Client: My target is a Trm112 family protein from bacteria: MISKDFLEILACPLCKSDLRIDGEVLVCTHAPCGCRYAVQDDIPNMLVEDAARPCPKCGENRKWEPDADSLTCPKCGEKFVWQRAGTRAR

The starting design is a 93-residue minibinder: SSRLQRKIAELYVVAFDRAFEKGEKESLKFLEKNKEDFKDNMFMFLERVEEGLGSAEDVLKRFNFFEKFYEDDEEMLEKIKSYKEKLEKIINQ

Folding the sequences together gives this model.
């Protein structure tokens, strides 16, 4: 199990919100983001491409693509944007 | 980079970003503890910008901090300056 101390130094790699522990998964507490990051052998995999990214409205997993600026649910169209002020690559 | 290398680098980036948001003291504490291992993981800051996960302006602030911290390491300073040039190019496009 991942410790509370280790959890305090981590944040959601997508939206920077706090994480909570749900069994062997770290869950972003920002509901529109809601990404889930597996923990294996006490090592979190925090790559967004490997995360579960369930739509907050319908639960459908949202696709991740390089240079993405949003997650869009392929089933219901619900869109989440994590953009901060500033310049992206491109 | 290998997938394992990217997983490890992402942890360093996420953890450092949290320290950086708390201020200079927490940032120095993190880097002093992780000085050598952190050197091999800086590439992930740029990959995150290229993937839409960070802003080039914010990441440049982190690299200005790294340049100061690693000021006695000429090899590392060259790497940091190369990263900064890439970030500045992105900002100016």
């Amino acid at each position: 199990m991942i410790s509370k101390d280790f959890l305090e130094i981590l944040a959601c790699p997508l939206c920077k919100s706090d994480l909570r522990i749900d069994g062997e998964v770290l869950v972003c507490t920002h509901a529109p983001c809601g990404c889930r990051y597996a923990v294996q052998d006490d090592i979190p995999n925090m790559l967004v491409e490997d995360a579960a990214r369930p739509c907050p409205k319908c639960g459908e997993n949202r696709k991740w693509e390089p240079d993405a600026d949003s997650l869009t649910c392929p089933k219901c169209g619900e869109k989440f944007v994590w953009q901060r002020a500033g310049t992206r690559a491109r | 980079s290998s997938r394992l290398q990217r997983k490890i680098a992402e942890l360093y980036v996420v953890a450092f970003d949290r320290a950086f948001e708390k201020g200079e003291k927490e940032s120095l504490k993190f880097l002093e503890k992780n000085k050598e291992d952190f050197k091999d993981n800086m590439f992930m800051f740029l990959e995150r910008v290229e993937e839409g996960l960070g802003s080039a302006e914010d990441v440049l602030k982190r690299f200005n901090f790294f340049e100061k911290f690693y000021e006695d390491d000429e090899e590392m300073l060259e790497k940091i300056k190369s990263y900064k040039e890439k970030l500045e190019k992105i900002i100016n496009q």

How does it sit?

Consultant: All structures and binding outcomes here are computational estimates, not measurements. On binder helix 1, L11 and V14 cover a hydrophobic patch including target L10, P13, P44 and M46. Binder R3, R6 and R18 form salt bridges with target D50, E49 and D18, respectively. After helix 2, binder loop residue L53 nestles against target L14, V48 and W64, while helix 3 hydrogen-bonds to target T87.

Client: What do R to K at position 6 and I to L at position 91 do to binding?

Consultant: Predicted binding weakens, so the start remains the incumbent, the best design so far and the base for the next candidate. Binder K6 keeps arginine's contacts, but helix 4's L91 no longer grazes target T87, and helix 3 loses its hydrogen bonds to that residue's backbone. Neither substitution can be blamed separately here.

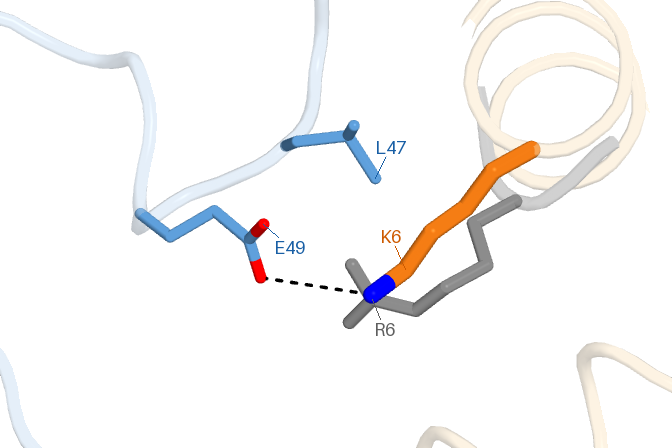
R to K at position 6 near target L47 and E49, with the old side chain gray, the new orange and target residues blue. Only one of the repeated predictions is pictured each time, with dashes for its possible hydrogen bonds; some don't hold up in repeat predictions, and the text doesn't count them.

Client: Up, down or flat: where does binding go with E to A at position 10 and L to D at position 53?

Consultant: Down, by prediction. Binder A10 still touches target M46 and L47. Binder D53 pairs with target R84 but leaves target L14 and V48, suggesting that a salt bridge poorly replaces hydrophobic packing here.

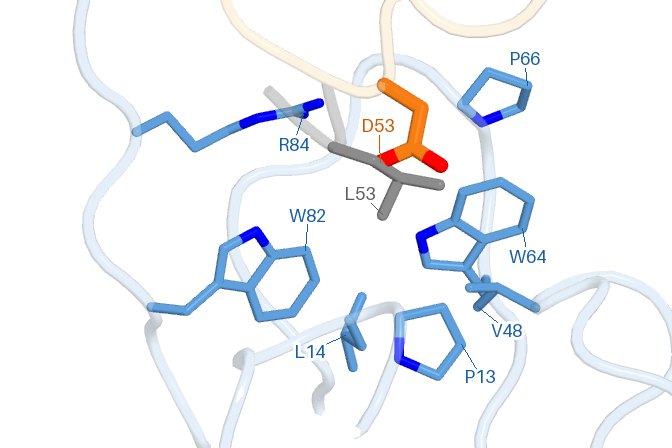
L to D at position 53 among target L14, V48, W64 and R84.

Client: Do K to R at position 7 and E to Y at position 50 reduce affinity?

Consultant: Yes, they reduce predicted affinity. On helix 1, R7 adds hydrogen bonds to target Q40 and I43; on helix 2, Y50 still meets target A89. Binder R18 loses a hydrogen bond to target E8, but the contacts don't clearly explain the decline.

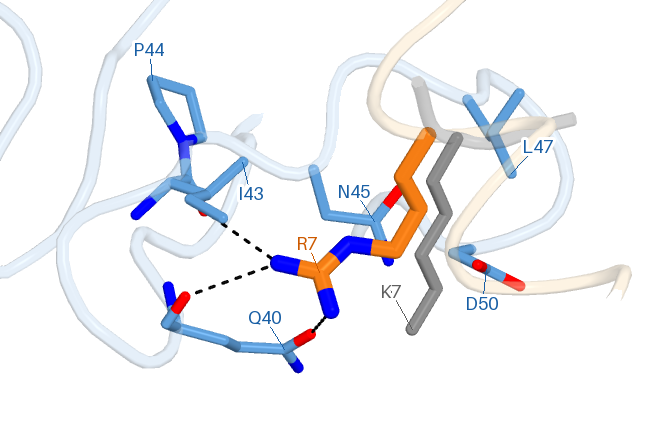
K to R at position 7 near target Q40, I43 and N45.

Client: Would G to L at position 52 and Q to H at position 93 make binding worse or better?

Consultant: Far worse, as modelled. Binder G52 originally bonds through its backbone to target W82, and terminal Q93 touches target R90. This candidate cannot be placed reliably, so its contacts are unknown. The loop may need glycine's small size or flexibility.

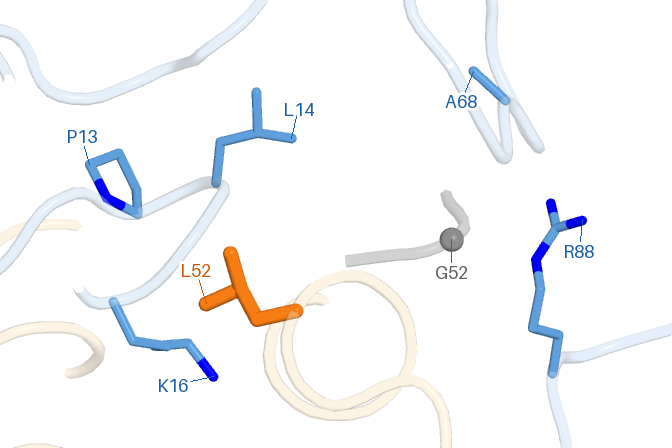
G to L at position 52, overlaid on the earlier pose near target P13, L14 and K16.

Client: What follows from L to M at position 53 and E to H at position 57?

Consultant: Predicted binding becomes much weaker. Binder M53 retains only target W64, while helix 3's H57 loses glutamate's hydrogen bonds to target T87. Either loss could matter.

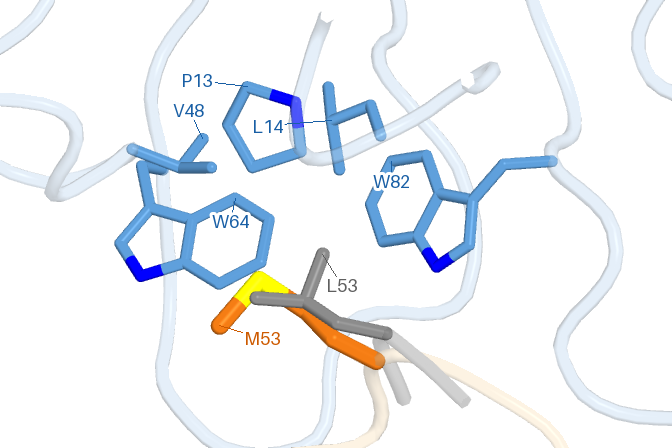
L to M at position 53 beside target L14, V48 and W64.

Client: Is binding up, down or flat with E to N at position 10?

Consultant: Down, in the prediction. Binder N10 trades packing against target M46 for a hydrogen bond to its backbone, and binder R18 loses its bond to target E8. A short polar side chain may suit this greasy surface poorly, despite packing gains elsewhere.

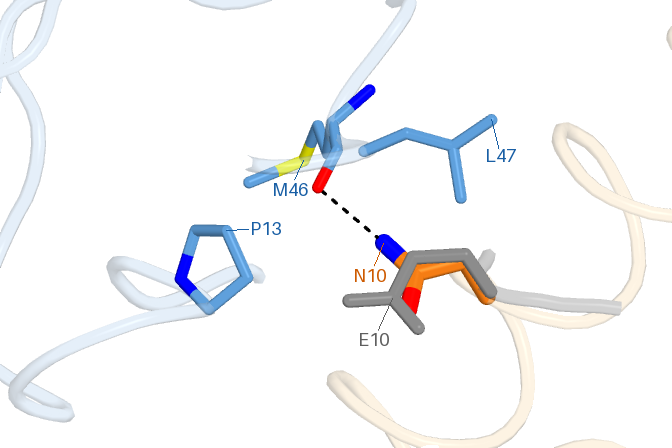
E to N at position 10 near target M46 and L47.

Client: Does combining E to N at position 10 with L to M at position 53 lower affinity?

Consultant: Yes, computed affinity falls. Binder N10 again bonds to target M46, and binder M53 again misses target L14 and V48. Leucine's branched shape may fit there better than methionine's flexible chain.

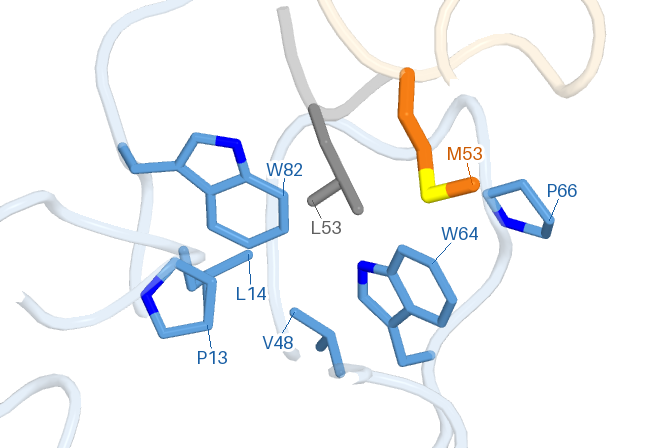
L to M at position 53 among target L14, V48, W64 and P66.

Client: Would E to Y at position 10 be worse or better?

Consultant: Far worse for predicted binding. Binder Y10 keeps target M46 and L47 and adds target P13, but binder R6 comes off target L47. The ring may be too bulky.

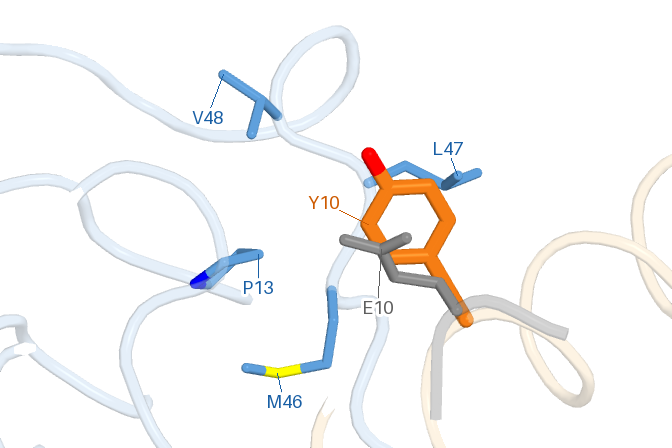
E to Y at position 10 near target P13, M46 and L47.

Client: What happens with V to R at position 49 and G to I at position 52?

Consultant: Expected binding weakens greatly. The binder shifts: helix 2's position 49 leaves target A89, the backbone bond at 52 moves from target W82 to K16, and binder L53 loses target L14 and V48. That suggests the loop's fit is disrupted.

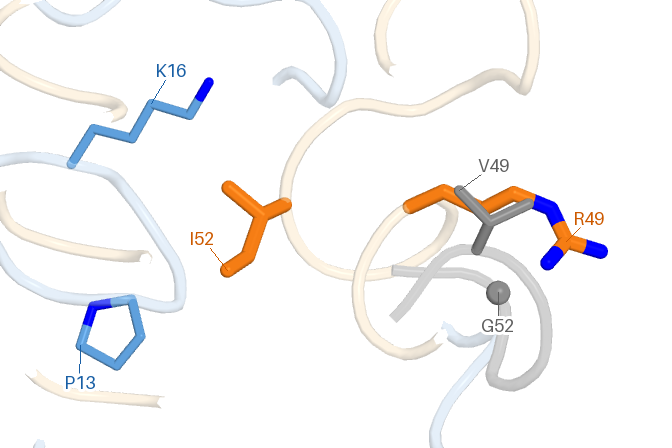
V to R at position 49 and G to I at position 52 near target P13 and K16, with the old binder overlaid on the new pose.

Client: Up, down or flat for E to Q at position 51?

Consultant: Predicted binding goes up. This glutamate, ending helix 2, sits near the equally negative target E49. Neutral glutamine presumably relieves the repulsion; it rests against target W64 and forms a backbone hydrogen bond with target D67. This candidate becomes the incumbent.

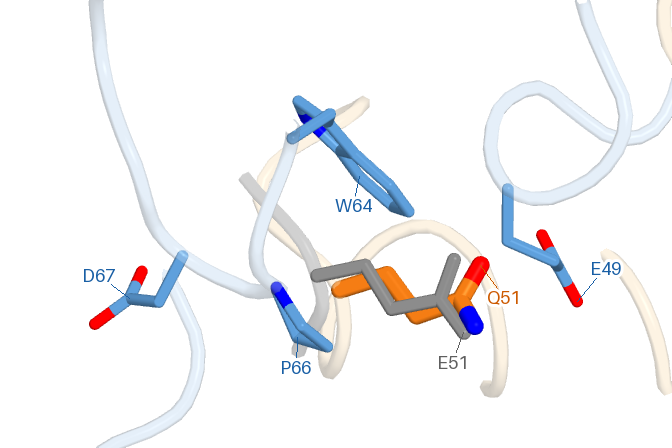
E to Q at position 51 beside target E49, W64 and D67.

Client: Does R to K at position 6 alone reduce affinity?

Consultant: No, predicted affinity is about the same, and the incumbent stays. Lysine only brushes target L47 and loses the salt bridge to target E49, but binder R3 picks that up, perhaps compensating.

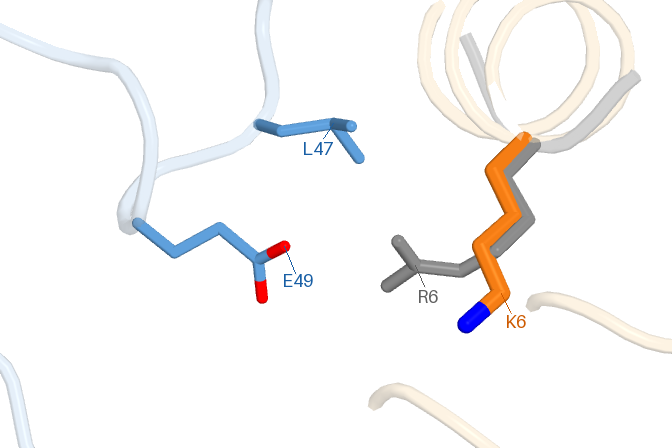
R to K at position 6 beside target L47 and E49.

Client: Would K to L at position 7 and R to I at position 18 hurt or help?

Consultant: They hurt predicted binding badly. Binder L7 preserves lysine's packing. Binder I18 touches target L10 and A11 but cannot supply arginine's salt bridge to target D18 or its hydrogen bond to the target backbone, plausibly the main cost. Binder Q51 also loses its bond to target D67.

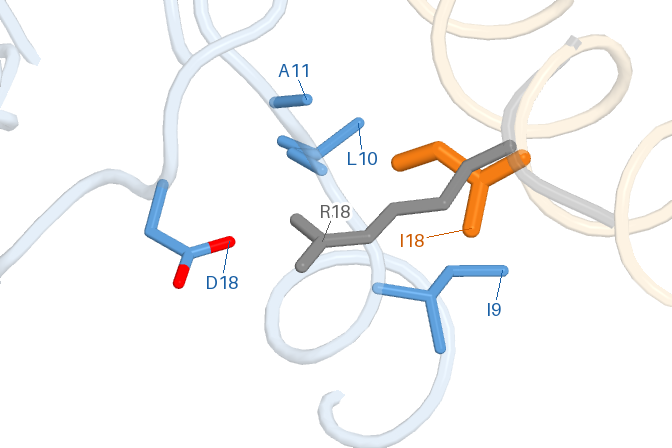
R to I at position 18 near target L10, A11 and D18.

Client: What is the effect of L to M at position 11 and G to Y at position 52?

Consultant: Modelled binding becomes much weaker. Binder M11 gives up target L10 and M46, binder Y52 leans on target P13, and binder Q51 loses its backbone bond. Every replacement of G52 so far fares badly, though always with another substitution.

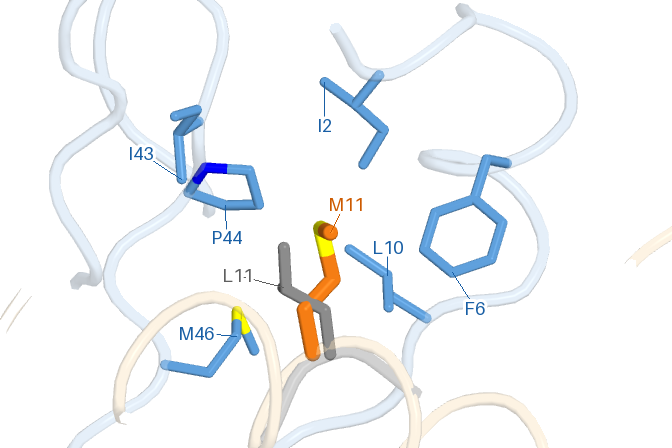
L to M at position 11 among target F6, L10, P44 and M46.

Client: Does I to V at position 90 send binding up, down or leave it flat?

Consultant: Roughly flat, as computed, so isoleucine stays. Neither side chain at this helix 4 position contacts the target consistently here.

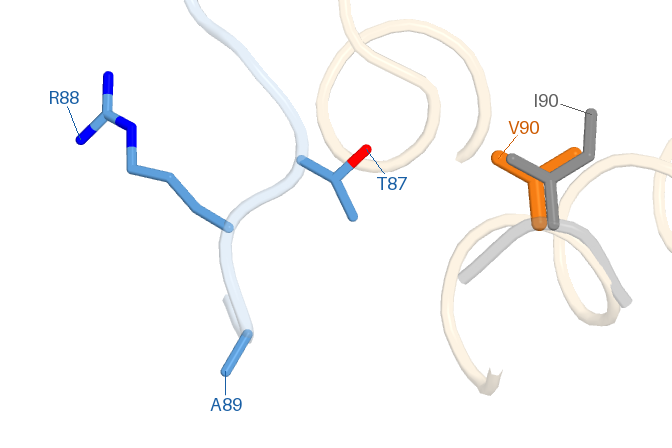
I to V at position 90 near target T87, R88 and A89.

Client: Do F to M at position 20 and Q to K at position 51 cost affinity?

Consultant: No, predicted affinity barely moves, and neither is kept. Helix 1's position 20 makes no lasting contact either way. Binder K51 retains glutamine's contacts and adds a salt bridge to target E49, perhaps offset by lost packing and new like-charge pairs elsewhere.

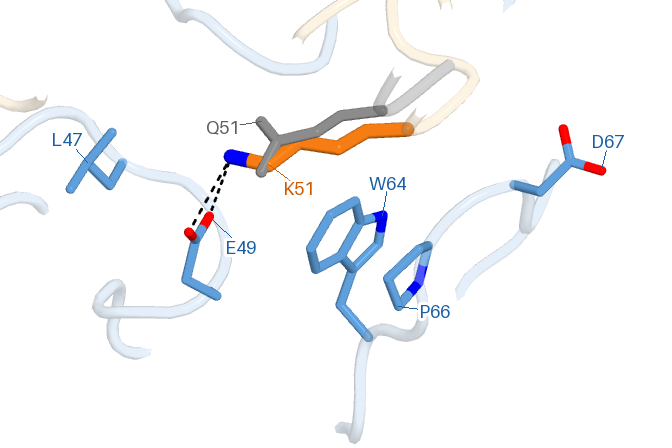
Q to K at position 51 beside target E49, W64 and D67.

Client: Would L to I at position 11 and V to I at position 14 make binding worse or better?

Consultant: Better, by prediction, and both join the incumbent. Binder I11 keeps target F6 and P44 but releases target L10 and M46. The larger I14 keeps valine's contacts and reaches target M46, so together they may fill the patch more snugly.

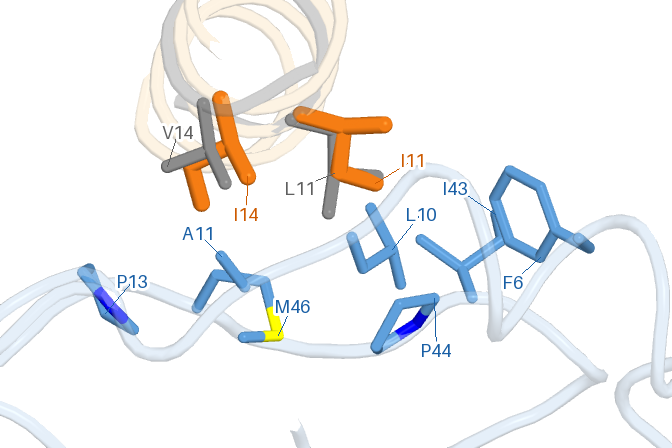
L to I at position 11 and V to I at position 14 among target F6, L10, P44 and M46.

Client: What comes of E to L at position 10 and S to A at position 27?

Consultant: Predicted binding strengthens, and both are kept. Binder L10 lies against target M46 and L47 as glutamate does, probably matching their nonpolar surface better. Position 27, on helix 2, has no stable target contact before or after, but could contribute indirectly.

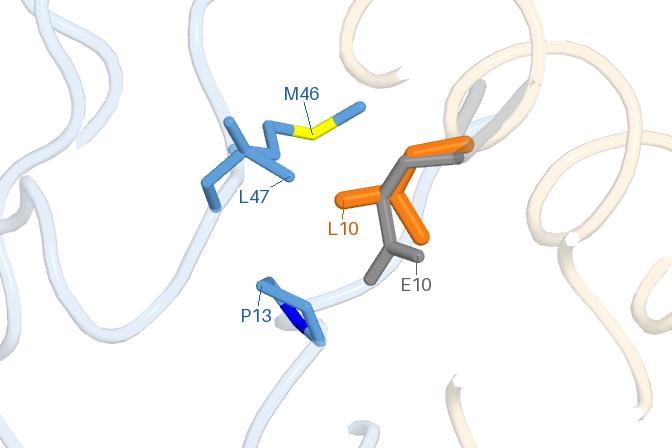
E to L at position 10 near target P13, M46 and L47.

Client: Which design is best overall?

Consultant: This last incumbent, carrying L10, I11, I14, A27 and Q51, is predicted to bind far better than the start, with a confidently modelled interface: SSRLQRKIALIYVIAFDRAFEKGEKEALKFLEKNKEDFKDNMFMFLERVEQGLGSAEDVLKRFNFFEKFYEDDEEMLEKIKSYKEKLEKIINQ

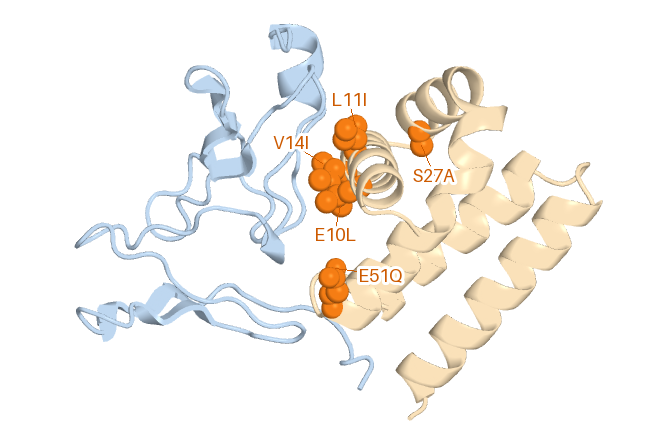
The final complex, with the target pale blue, the binder pale orange and substituted side chains as orange spheres.

Client: What does this target want from a binder?

Consultant: The predictions favor branched hydrophobic side chains at binder positions 10, 11 and 14, covering the patch around target M46, flanked by R18 pairing with target D18. They favor glutamine at binder position 51 and appear to tolerate lysine there. They also support keeping binder G52 for the loop's shape, L53 against target V48 and W64, and E57 bonded to target T87.

They disfavor asparagine or tyrosine at binder position 10, negative charge at 51, bulk at 52, and aspartate or methionine at 53. Among these positions, only 10 and 51 have evidence from single substitutions; the rest is inferred from pairs.